Interviewer: The target is a PqqD family peptide modification chaperone from a Bacteroidales bacterium: MSRNTEKINLLNVIPLHDDLVVSSVSVEGNIILSYPRFRNRWMQKYLTPKKKNFYFTVELEKYGTMIWQLIDGQHTVADIMEQMLIEFKDEPQIEDRVLKYIIQLHKDKFIKLYSSIK

The starting antibody Fv, numbered sequentially along each chain, is: VH: DVQLQQSGAELVRPGASVKLSCKASGYTFTDYIVHWVKQTPVHGLEWIGAIDPKNGKTAYSQKFKGKATKTADKSSSTAYMELRSLTSEDSAVYYCTIINPSEPEDRYWGQGTLVTVSS VL: DIVMTQSPKSMSMSVGERVTLSCKASENVQNLVSWYQQKPEQSPKLLIYGAKYRATGVPDRFTGSGSATDFTLTLSSVQAEDLADYYCGQQKGPPMTFGAGTKLELK

Here is the predicted structure of the unmutated complex.
């Protein structure tokens, strides 16, 4: 009951890639996200050794890759979910999976969430 | 500091094979995906494929499947590409280029290897 | 395969002029576009990655912009050493693909 209101609120949210995230593509065509180890830019410069990985990275699976590609500051979560339903029509509970994936991307600081204007 | 040294020019006969090398220094070899690119005046820059030295996974452009085989040797920090059944269509400059997905500004190109296939 | 269409094919200009090179993708490639400079007898050199980020050592006069399908490389004031071929390339799909290039020449 109370979780229905949170789901509806998330559906109207517009995700946007975080400005500090740079993406690349794996050998298999999956998106690889790179985010600075330190959010403060001078701490990133000072505390990260040049010989080591300066970024936190993660490779997205095919579902995450498509969700990431649909995040452009124009689609609501509902719009993304609709496209995922079309593309993966035979997948069980795809709506729930999309919601959880977007929440995880936000928790990991790869995206920012904005309310719909209205 | 980062350097890619490619093997020297090759003059080969049709039907032969050639194995090109790309030796890396100044960075951790397994942190970069190695890409191979063919350049000709007619077709410009054409991506051949890539290899991730960390796990050995490969991808090939459909055009180059069966023509090219990529390998990587972690112990020598060297990527290899073998071209089989050479024809005049395979005459080109071949580049290795590396991309660090964790540090996206870290992208470098080798000097290129000229392959000439002549009868 | 994703087609990258560059324009113009060539361009003649005077030192100090502002130049804009175009690269258009046949489908949405997000920001997975790089720009390269290639001088005669040399390998390509990375100028711009992620559509807009300057690679280390690239002068401030080079600016990349665009997203999705339309990308530009702008030189705010062309120098003699900037005379080269310029290529865009996309890294969204396998295969990665490149534009045919723009040749920048001095008048």
């Amino acid at each position: 009951m109370s979780r229905n209101t949170e789901k509806i609120n998330l559906l109207n949210v517009i995700p946007l890639h975080d400005d500090l995230v740079v993406s690349s593509v794996s050998v298999e065509g999956n998106i690889i996200l790179s985010y600075p180890r330190f959010r403060n830019r001078w701490m990133q410069k000072y505390l990260t050794p040049k010989k080591k990985n300066f970024y936190f990275t993660v490779e997205l699976e095919k579902y995450g890759t498509m969700i990431w590609q649909l995040i452009d500051g124009q689609h609501t979560v509902a719009d993304i979910m609709e496209q995922m339903l079309i593309e993966f029509k035979d997948e069980p509970q795809i709506e729930d999976r999309v919601l959880k994936y977007i929440i995880q991307l936000h928790k990991d600081k790869f995206i920012k969430l904005y309310s719909s204007i209205k | 500091d980062v350097q890619l040294q490619q093997s020297g020019a090759e003059l080969v006969r049709p039907g032969a094979s050639v194995k090109l090398s790309c030796k890396a220094s100044g960075y951790t070899f397994t942190d970069y995906i190695v890409h191979w690119v063919k350049q000709t005046p007619v077709h410009g820059l054409e991506w051949i494929g890539a290899i991730d030295p960390k796990n050995g996974k490969t991808a090939y452009s459909q055009k180059f499947k069966g023509k090219a085989t990529k390998t990587a040797d972690k112990s020598s920090s060297t990527a290899y590409m073998e071209l089989r059944s050479l024809t005049s269509e395979d005459s080109a400059v071949y580049y290795c280029t590396i991309i660090n997905p964790s540090e996206p500004e870290d992208r470098y190109w080798g000097q290129g290897t000229l392959v000439t296939v002549s009868s | 395969d994703i087609v990258m269409t560059q324009s113009p094919k060539s361009m003649s200009m005077s030192v100090g002029e502002r130049v804009t090179l175009s690269c258009k993708a046949s489908e949405n490639v997000q920001n997975l576009v790089s720009w390269y400079q290639q001088k005669p007898e040399q390998s390509p050199k990375l100028l711009i990655y992620g559509a807009k980020y300057r690679a280390t050592g690239v002068p401030d006069r080079f600016t990349g912009s665009g997203s999705a399908t339309d990308f530009t490389l702008t030189l705010s004031s062309v120098q003699a050493e900037d005379l080269a071929d310029y290529y865009c390339g996309q890294q969204k799909g396998p295969p990665m693909t490149f534009g045919a290039g723009t040749k920048l020449e001095l008048k």

Where do they meet?

Designer: Mainly along the target's strands and loops from Asp19 to Ser34, with Phe54, Tyr55 and the helical Trp68 and Gln69 alongside. All structures and binding changes here come from computation, with nothing measured in a lab. Each variant is compared with the reference, the best design so far.

Interviewer: Heavy-chain Asp52 grazes target Val27. Is D52I deleterious to binding?

Designer: Yes, severely, by prediction. No reliable pose emerges. So slight a contact hardly explains that; perhaps the aspartate helps shape CDR-H2.

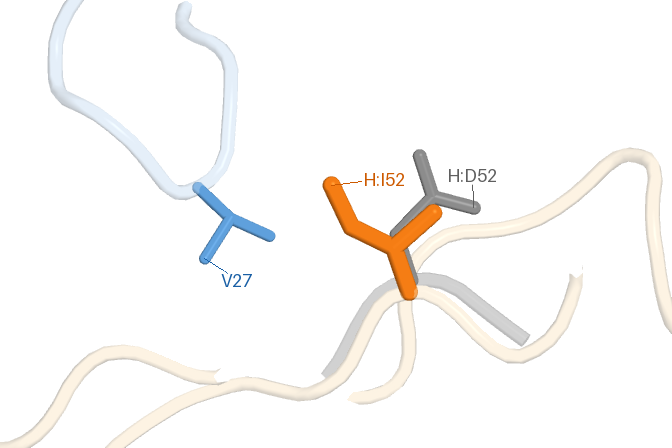
Heavy-chain D52I overlaid on the reference pose near target Val27, with the old side chain gray, the new one orange and the target blue. Only one of the repeated predictions is pictured each time, with dashes for its possible hydrogen bonds; the description keeps to bonds found in a majority of the models.

Interviewer: Light-chain Gln30 rests against target Gln69 and hydrogen-bonds to the Trp68 and Gln69 backbone. Would Q30H be a stronger or weaker candidate?

Designer: Neither; it is predicted to be equivalent, so the reference stays. Histidine keeps the Gln69 contacts, and new packing against target His17 may offset the lost Trp68 bond.

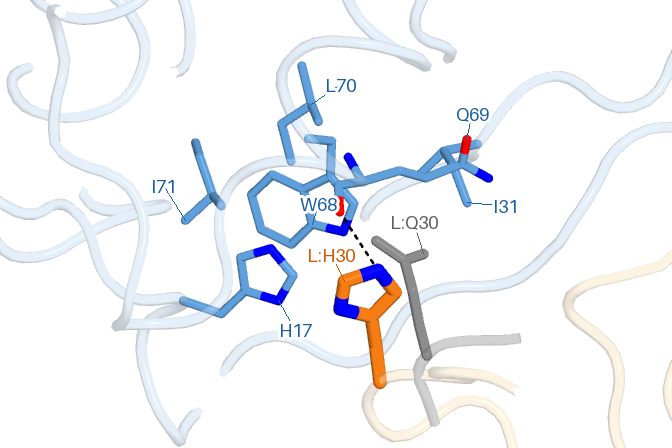
Light-chain Q30H with target His17, Trp68 and Gln69.

Interviewer: Heavy-chain Thr58 brushes target Val27, and light-chain Tyr53 hydrogen-bonds to the target's Asp19 backbone. Describe how heavy-chain T58V + light-chain Y53R binds.

Designer: It is predicted to bind more tightly and becomes the reference. Val58 stays peripheral, Arg53 keeps the bond while lying against target Val22, and heavy-chain Ser102 gains a hydrogen bond to target Thr57. Arginine's long stem and polar tip may suit this spot, though neither edit is isolated.

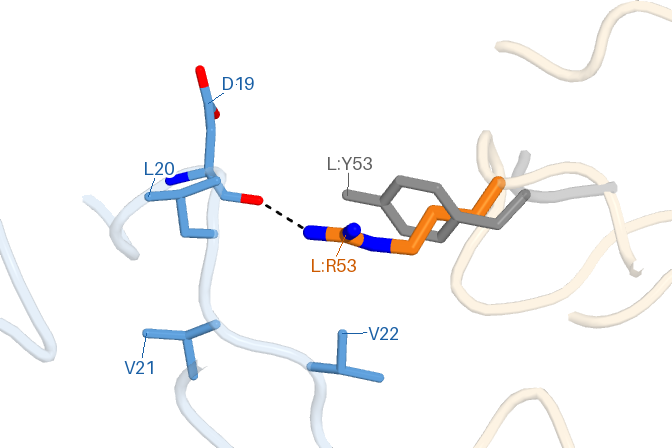
Light-chain Y53R with target Asp19 to Val22.

Interviewer: In the light chain, Leu32 contacts target Ser23, Arg53 contacts Asp19 and Val22, and Lys92 contacts Gln69. Is L32S + R53K + K92N deleterious?

Designer: Yes, predicted binding falls. Ser32 hydrogen-bonds to Ser23 and Lys53 preserves arginine's contacts, but Asn92 only skims the target, and heavy-chain Ser102 loses its bond to Thr57. Reduced packing may outweigh the new bonds, but no single edit can be blamed.

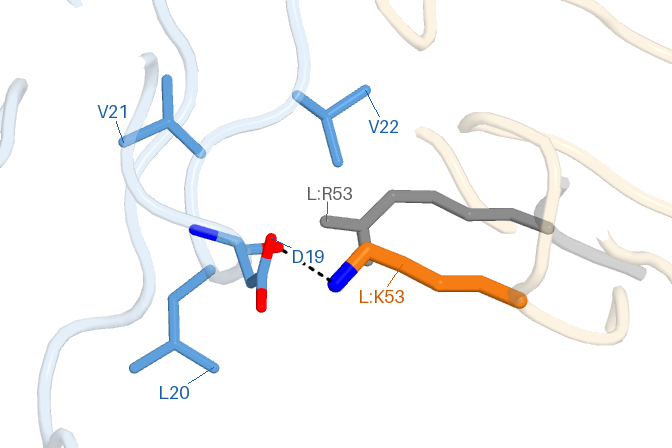
Light-chain R53K with target Asp19 to Val22.

Interviewer: Heavy-chain Ile33 lies against target Ser26 and Val27, light-chain Gln30 bonds to the target helix, and light-chain Gly93 grazes Val25. Would I33R + Q30G + G93W be stronger or weaker?

Designer: Much weaker, the prediction suggests, with no dependable pose. Two bulky replacements may crowd the strand while glycine gives up the bonds to the helix.

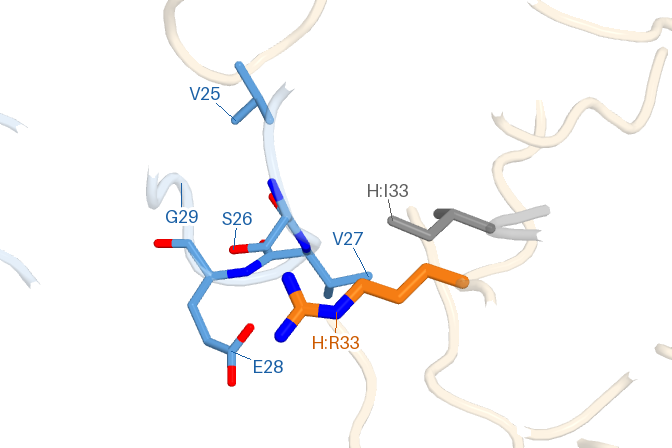
Heavy-chain I33R overlaid on the reference pose, with target Val25 to Gly29.

Interviewer: Heavy-chain Pro104 sits against target Val22 and Ser34, and light-chain Pro94 brushes Gly29. How does P104I + P94T compare?

Designer: Its predicted binding is far weaker, and its placement is uncertain. Proline restricts the backbone, so these edits may loosen the CDR3 loops.

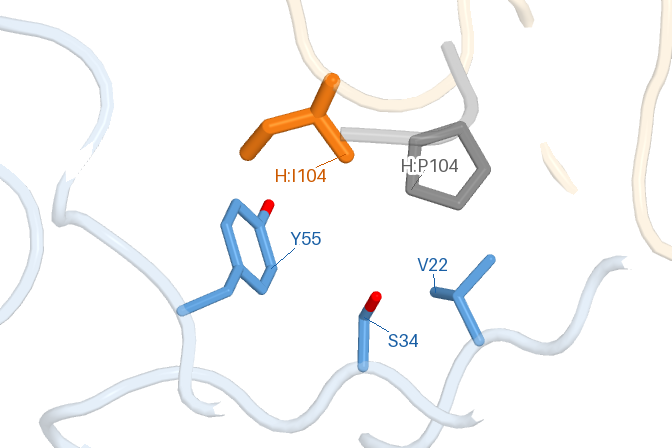
Heavy-chain P104I overlaid on the reference pose, with target Val22, Ser34 and Tyr55.

Interviewer: Heavy-chain Glu105 has no persistent target contact. Is E105D deleterious?

Designer: No, it is computed to be neutral and is not kept. Aspartate also makes no lasting contact and retains the charge, which probably explains the indifference.

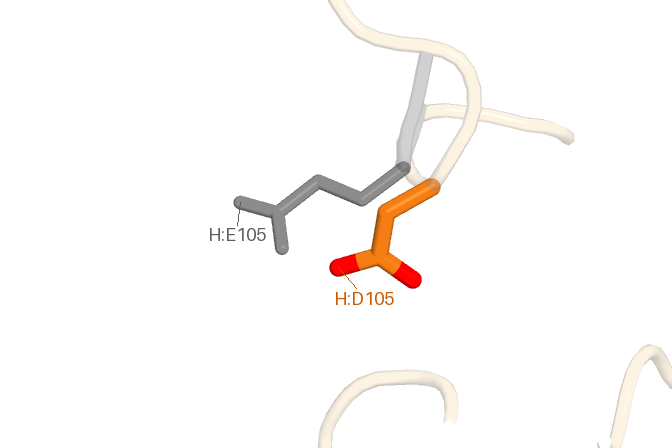
Heavy-chain E105D, with no target residue close enough to draw.

Interviewer: Heavy-chain Asp31 has no regular target partner, and light-chain Pro94 skims target Gly29. Would D31G + P94N be stronger or weaker?

Designer: Neither; predicted binding is similar, and the reference stands. Gly31 remains unengaged, while Asn94 hydrogen-bonds to the target's Val27 backbone. Heavy-chain Pro101 moves its backbone bond from target Ser34 to Ser24. Position 94 apparently can do without proline here.

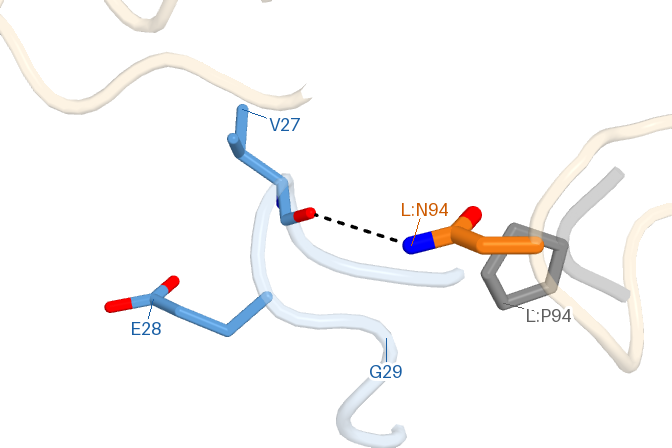
Light-chain P94N with target Val27, Glu28 and Gly29.

Interviewer: Heavy-chain Asp52 grazes target Val27, and Pro104 meets target Val22 and Ser34. Describe how heavy-chain D52S + P104G binds.

Designer: More weakly than the reference, as modelled. Both new residues touch only lightly, and light-chain Leu32 loses its packing on target Ser23. Glycine may leave CDR-H3 too flexible, although losing Asp52 could also matter.

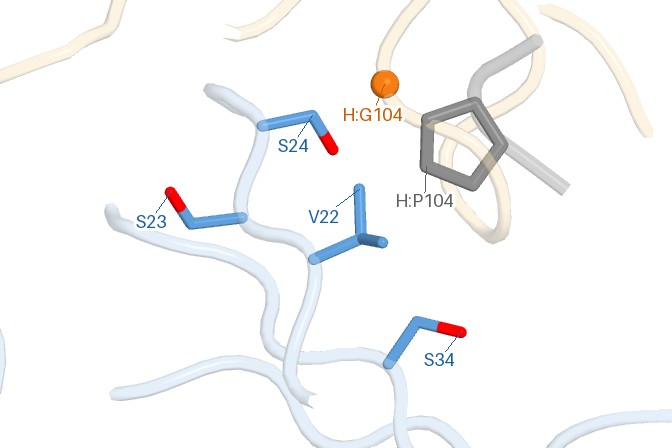
Heavy-chain P104G with target Val22, Ser23, Ser24 and Ser34.

Interviewer: In the light chain, Leu32 meets target Ser23, Lys92 meets Gln69, and Pro95 has no stable contact. Is L32I + K92S + P95Q deleterious?

Designer: No, it is predicted to be advantageous and becomes the reference. Ile32 keeps the Ser23 packing, Ser92 touches lightly, and Gln95 stays unengaged. Light-chain Pro94 settles against target Gly29 and heavy-chain Pro101 bonds to Ser24, though heavy-chain Ala59 loses its Val27 packing. The edits together may reseat CDR-L3.

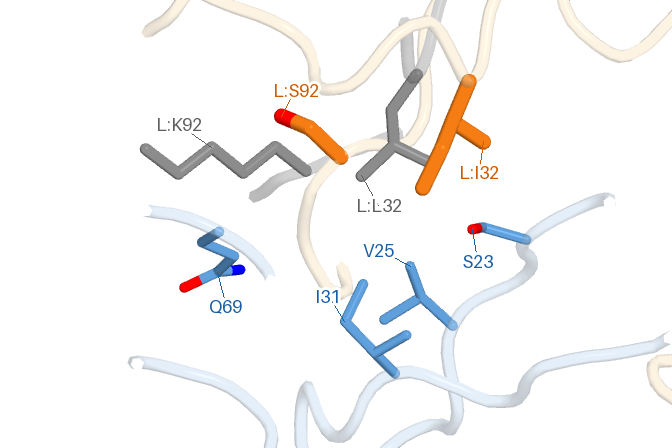
Light-chain L32I + K92S with target Ser23, Val25, Ile31 and Gln69.

Interviewer: Heavy-chain Asp106 makes no consistent target contact. Would D106S be stronger or weaker?

Designer: Stronger, by prediction, and it is carried forward. Ser106 is equally unengaged, but heavy-chain Ser102 now forms backbone-to-backbone hydrogen bonds with target Phe54 and Tyr55, and heavy-chain Pro104 rests on Tyr55. Some contacts with target Ser24, Ser26 and Ser34 go. The effect looks indirect: removing the charge may let CDR-H3 settle differently.

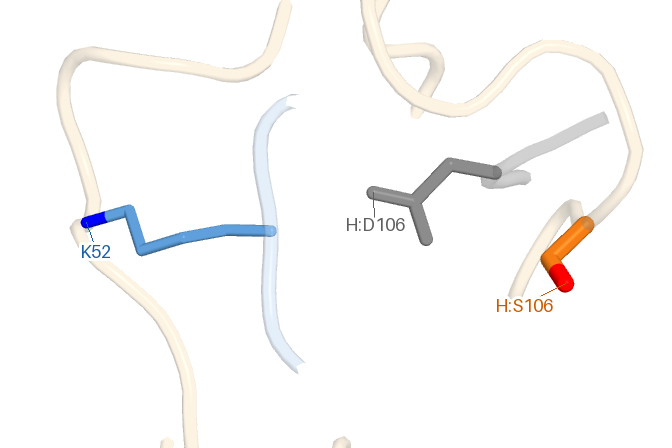
Heavy-chain D106S with target Lys52.

Interviewer: Heavy-chain Asn55 just reaches target Glu28. How does N55H bind?

Designer: About as the reference does, in the prediction, so it is not adopted. His55 makes no sustained contact, suggesting that this edge position contributes little.

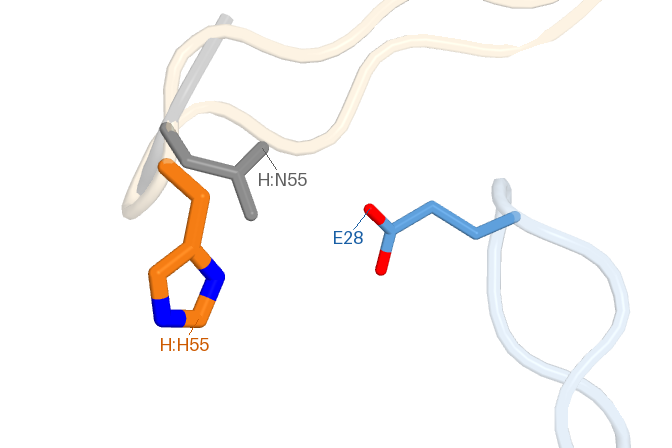
Heavy-chain N55H with target Glu28.

Interviewer: Heavy-chain Pro104 and Glu105 now lie against target Tyr55, Glu105 also hydrogen-bonding to it. Light-chain Gln30 contacts target Gln69 and bonds to its backbone. Is P104V + E105P + Q30H deleterious?

Designer: Yes, the predicted loss is large. Val104 only grazes Tyr55, Pro105 meets target Val22 instead, and His30 packs without the hydrogen bond. Heavy-chain Ser102 loses its backbone pairing. Since Q30H alone is neutral in an earlier background, a distorted CDR-H3 is the likelier cause.

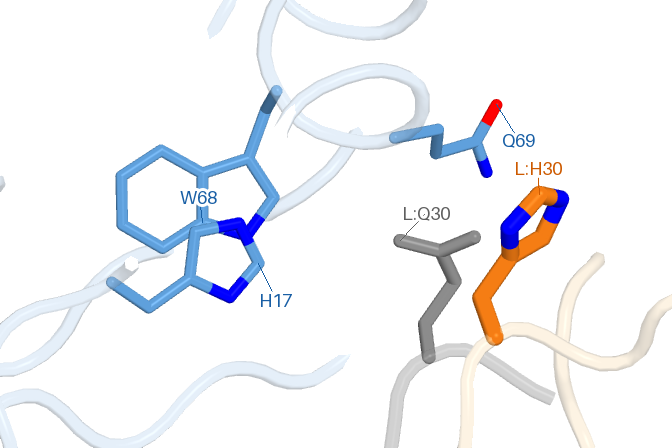
Light-chain Q30H with target His17, Trp68 and Gln69.

Interviewer: Heavy-chain Val58 brushes target Val27, light-chain Gln30 holds Gln69, and light-chain Arg53 spans Asp19 and Val22. Would V58T + Q30H + R53W be stronger or weaker?

Designer: Weaker, as computed. Thr58 remains marginal, His30 lacks glutamine's hydrogen bond, and Trp53 turns to target Leu20 and Arg41. Heavy-chain Ser102 also loses its Phe54 bond. New bonds elsewhere apparently fail to make up for these losses.

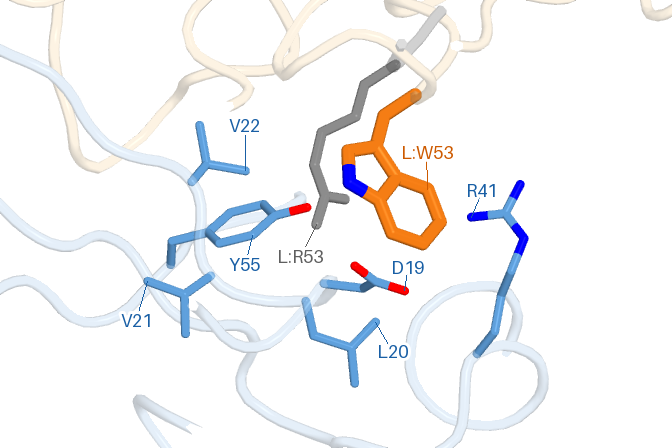
Light-chain R53W with target Asp19, Leu20, Val22 and Arg41.

Interviewer: Heavy-chain Lys57 lies against target Glu28 and forms a salt bridge with it, while light-chain Pro94 rests on Gly29. Describe how K57F + P94S binds.

Designer: Far more weakly, the prediction says. Phe57 still meets Glu28 but cannot pair with its charge, Ser94 touches only lightly, and heavy-chain Ser102 loses its backbone pairing. The missing salt bridge is a plausible cause, though P94S may contribute.

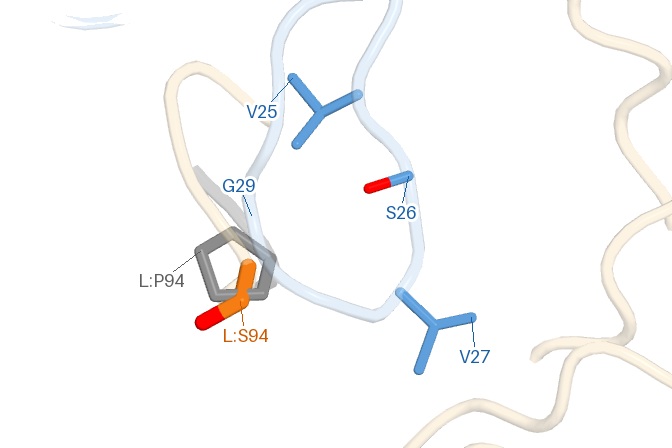
Light-chain P94S with target Val25, Ser26, Val27 and Gly29.

Interviewer: Which design is best overall?

Designer: The one with heavy-chain T58V + D106S and light-chain L32I + Y53R + K92S + P95Q. It is predicted to bind far better than the start, with a confidently modelled interface: VH: DVQLQQSGAELVRPGASVKLSCKASGYTFTDYIVHWVKQTPVHGLEWIGAIDPKNGKVAYSQKFKGKATKTADKSSSTAYMELRSLTSEDSAVYYCTIINPSEPESRYWGQGTLVTVSS VL: DIVMTQSPKSMSMSVGERVTLSCKASENVQNIVSWYQQKPEQSPKLLIYGAKRRATGVPDRFTGSGSATDFTLTLSSVQAEDLADYYCGQQSGPQMTFGAGTKLELK

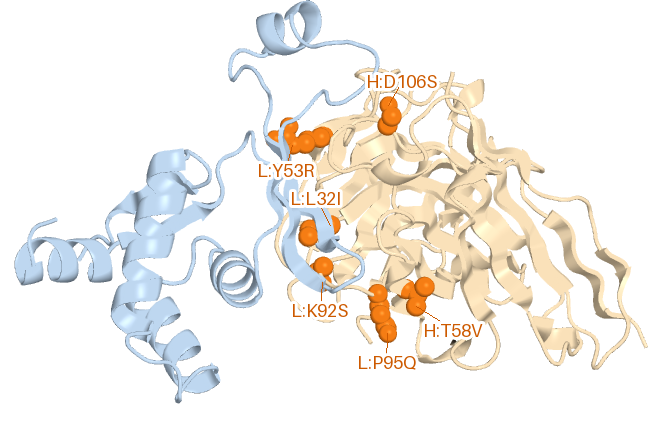
The final complex, with the target pale blue, the binder pale orange and side chains that differ from the start as orange spheres.

Interviewer: What does this target want from a binder?

Designer: The predictions favor a CDR-H3 whose backbone pairs with the target's. In the heavy chain, Ser102 bonds to target Phe54 and Tyr55, Pro101 meets Ile32 and Ser34, and Glu103, Pro104 and Glu105 lie against those two aromatic residues. They also favor small, neutral serine over aspartate at heavy-chain 106, and a positive side chain at 57 facing target Glu28.

In the light chain, they favor a hydrogen-bonding glutamine at 30 for target Gln69, an aliphatic residue at 32 on Ser23, and proline at 94 against Gly29. Light-chain Tyr49 and Arg53 cover target Val22, while light-chain Lys52 pairs with the charge of Asp19 and Arg53 bonds to its backbone.

They disfavor isoleucine at heavy-chain 52. With less certainty, because those edits come in groups, they also argue against replacing heavy-chain Pro104 or Lys57, and against arginine at heavy-chain 33 or tryptophan at light-chain 53 or 93.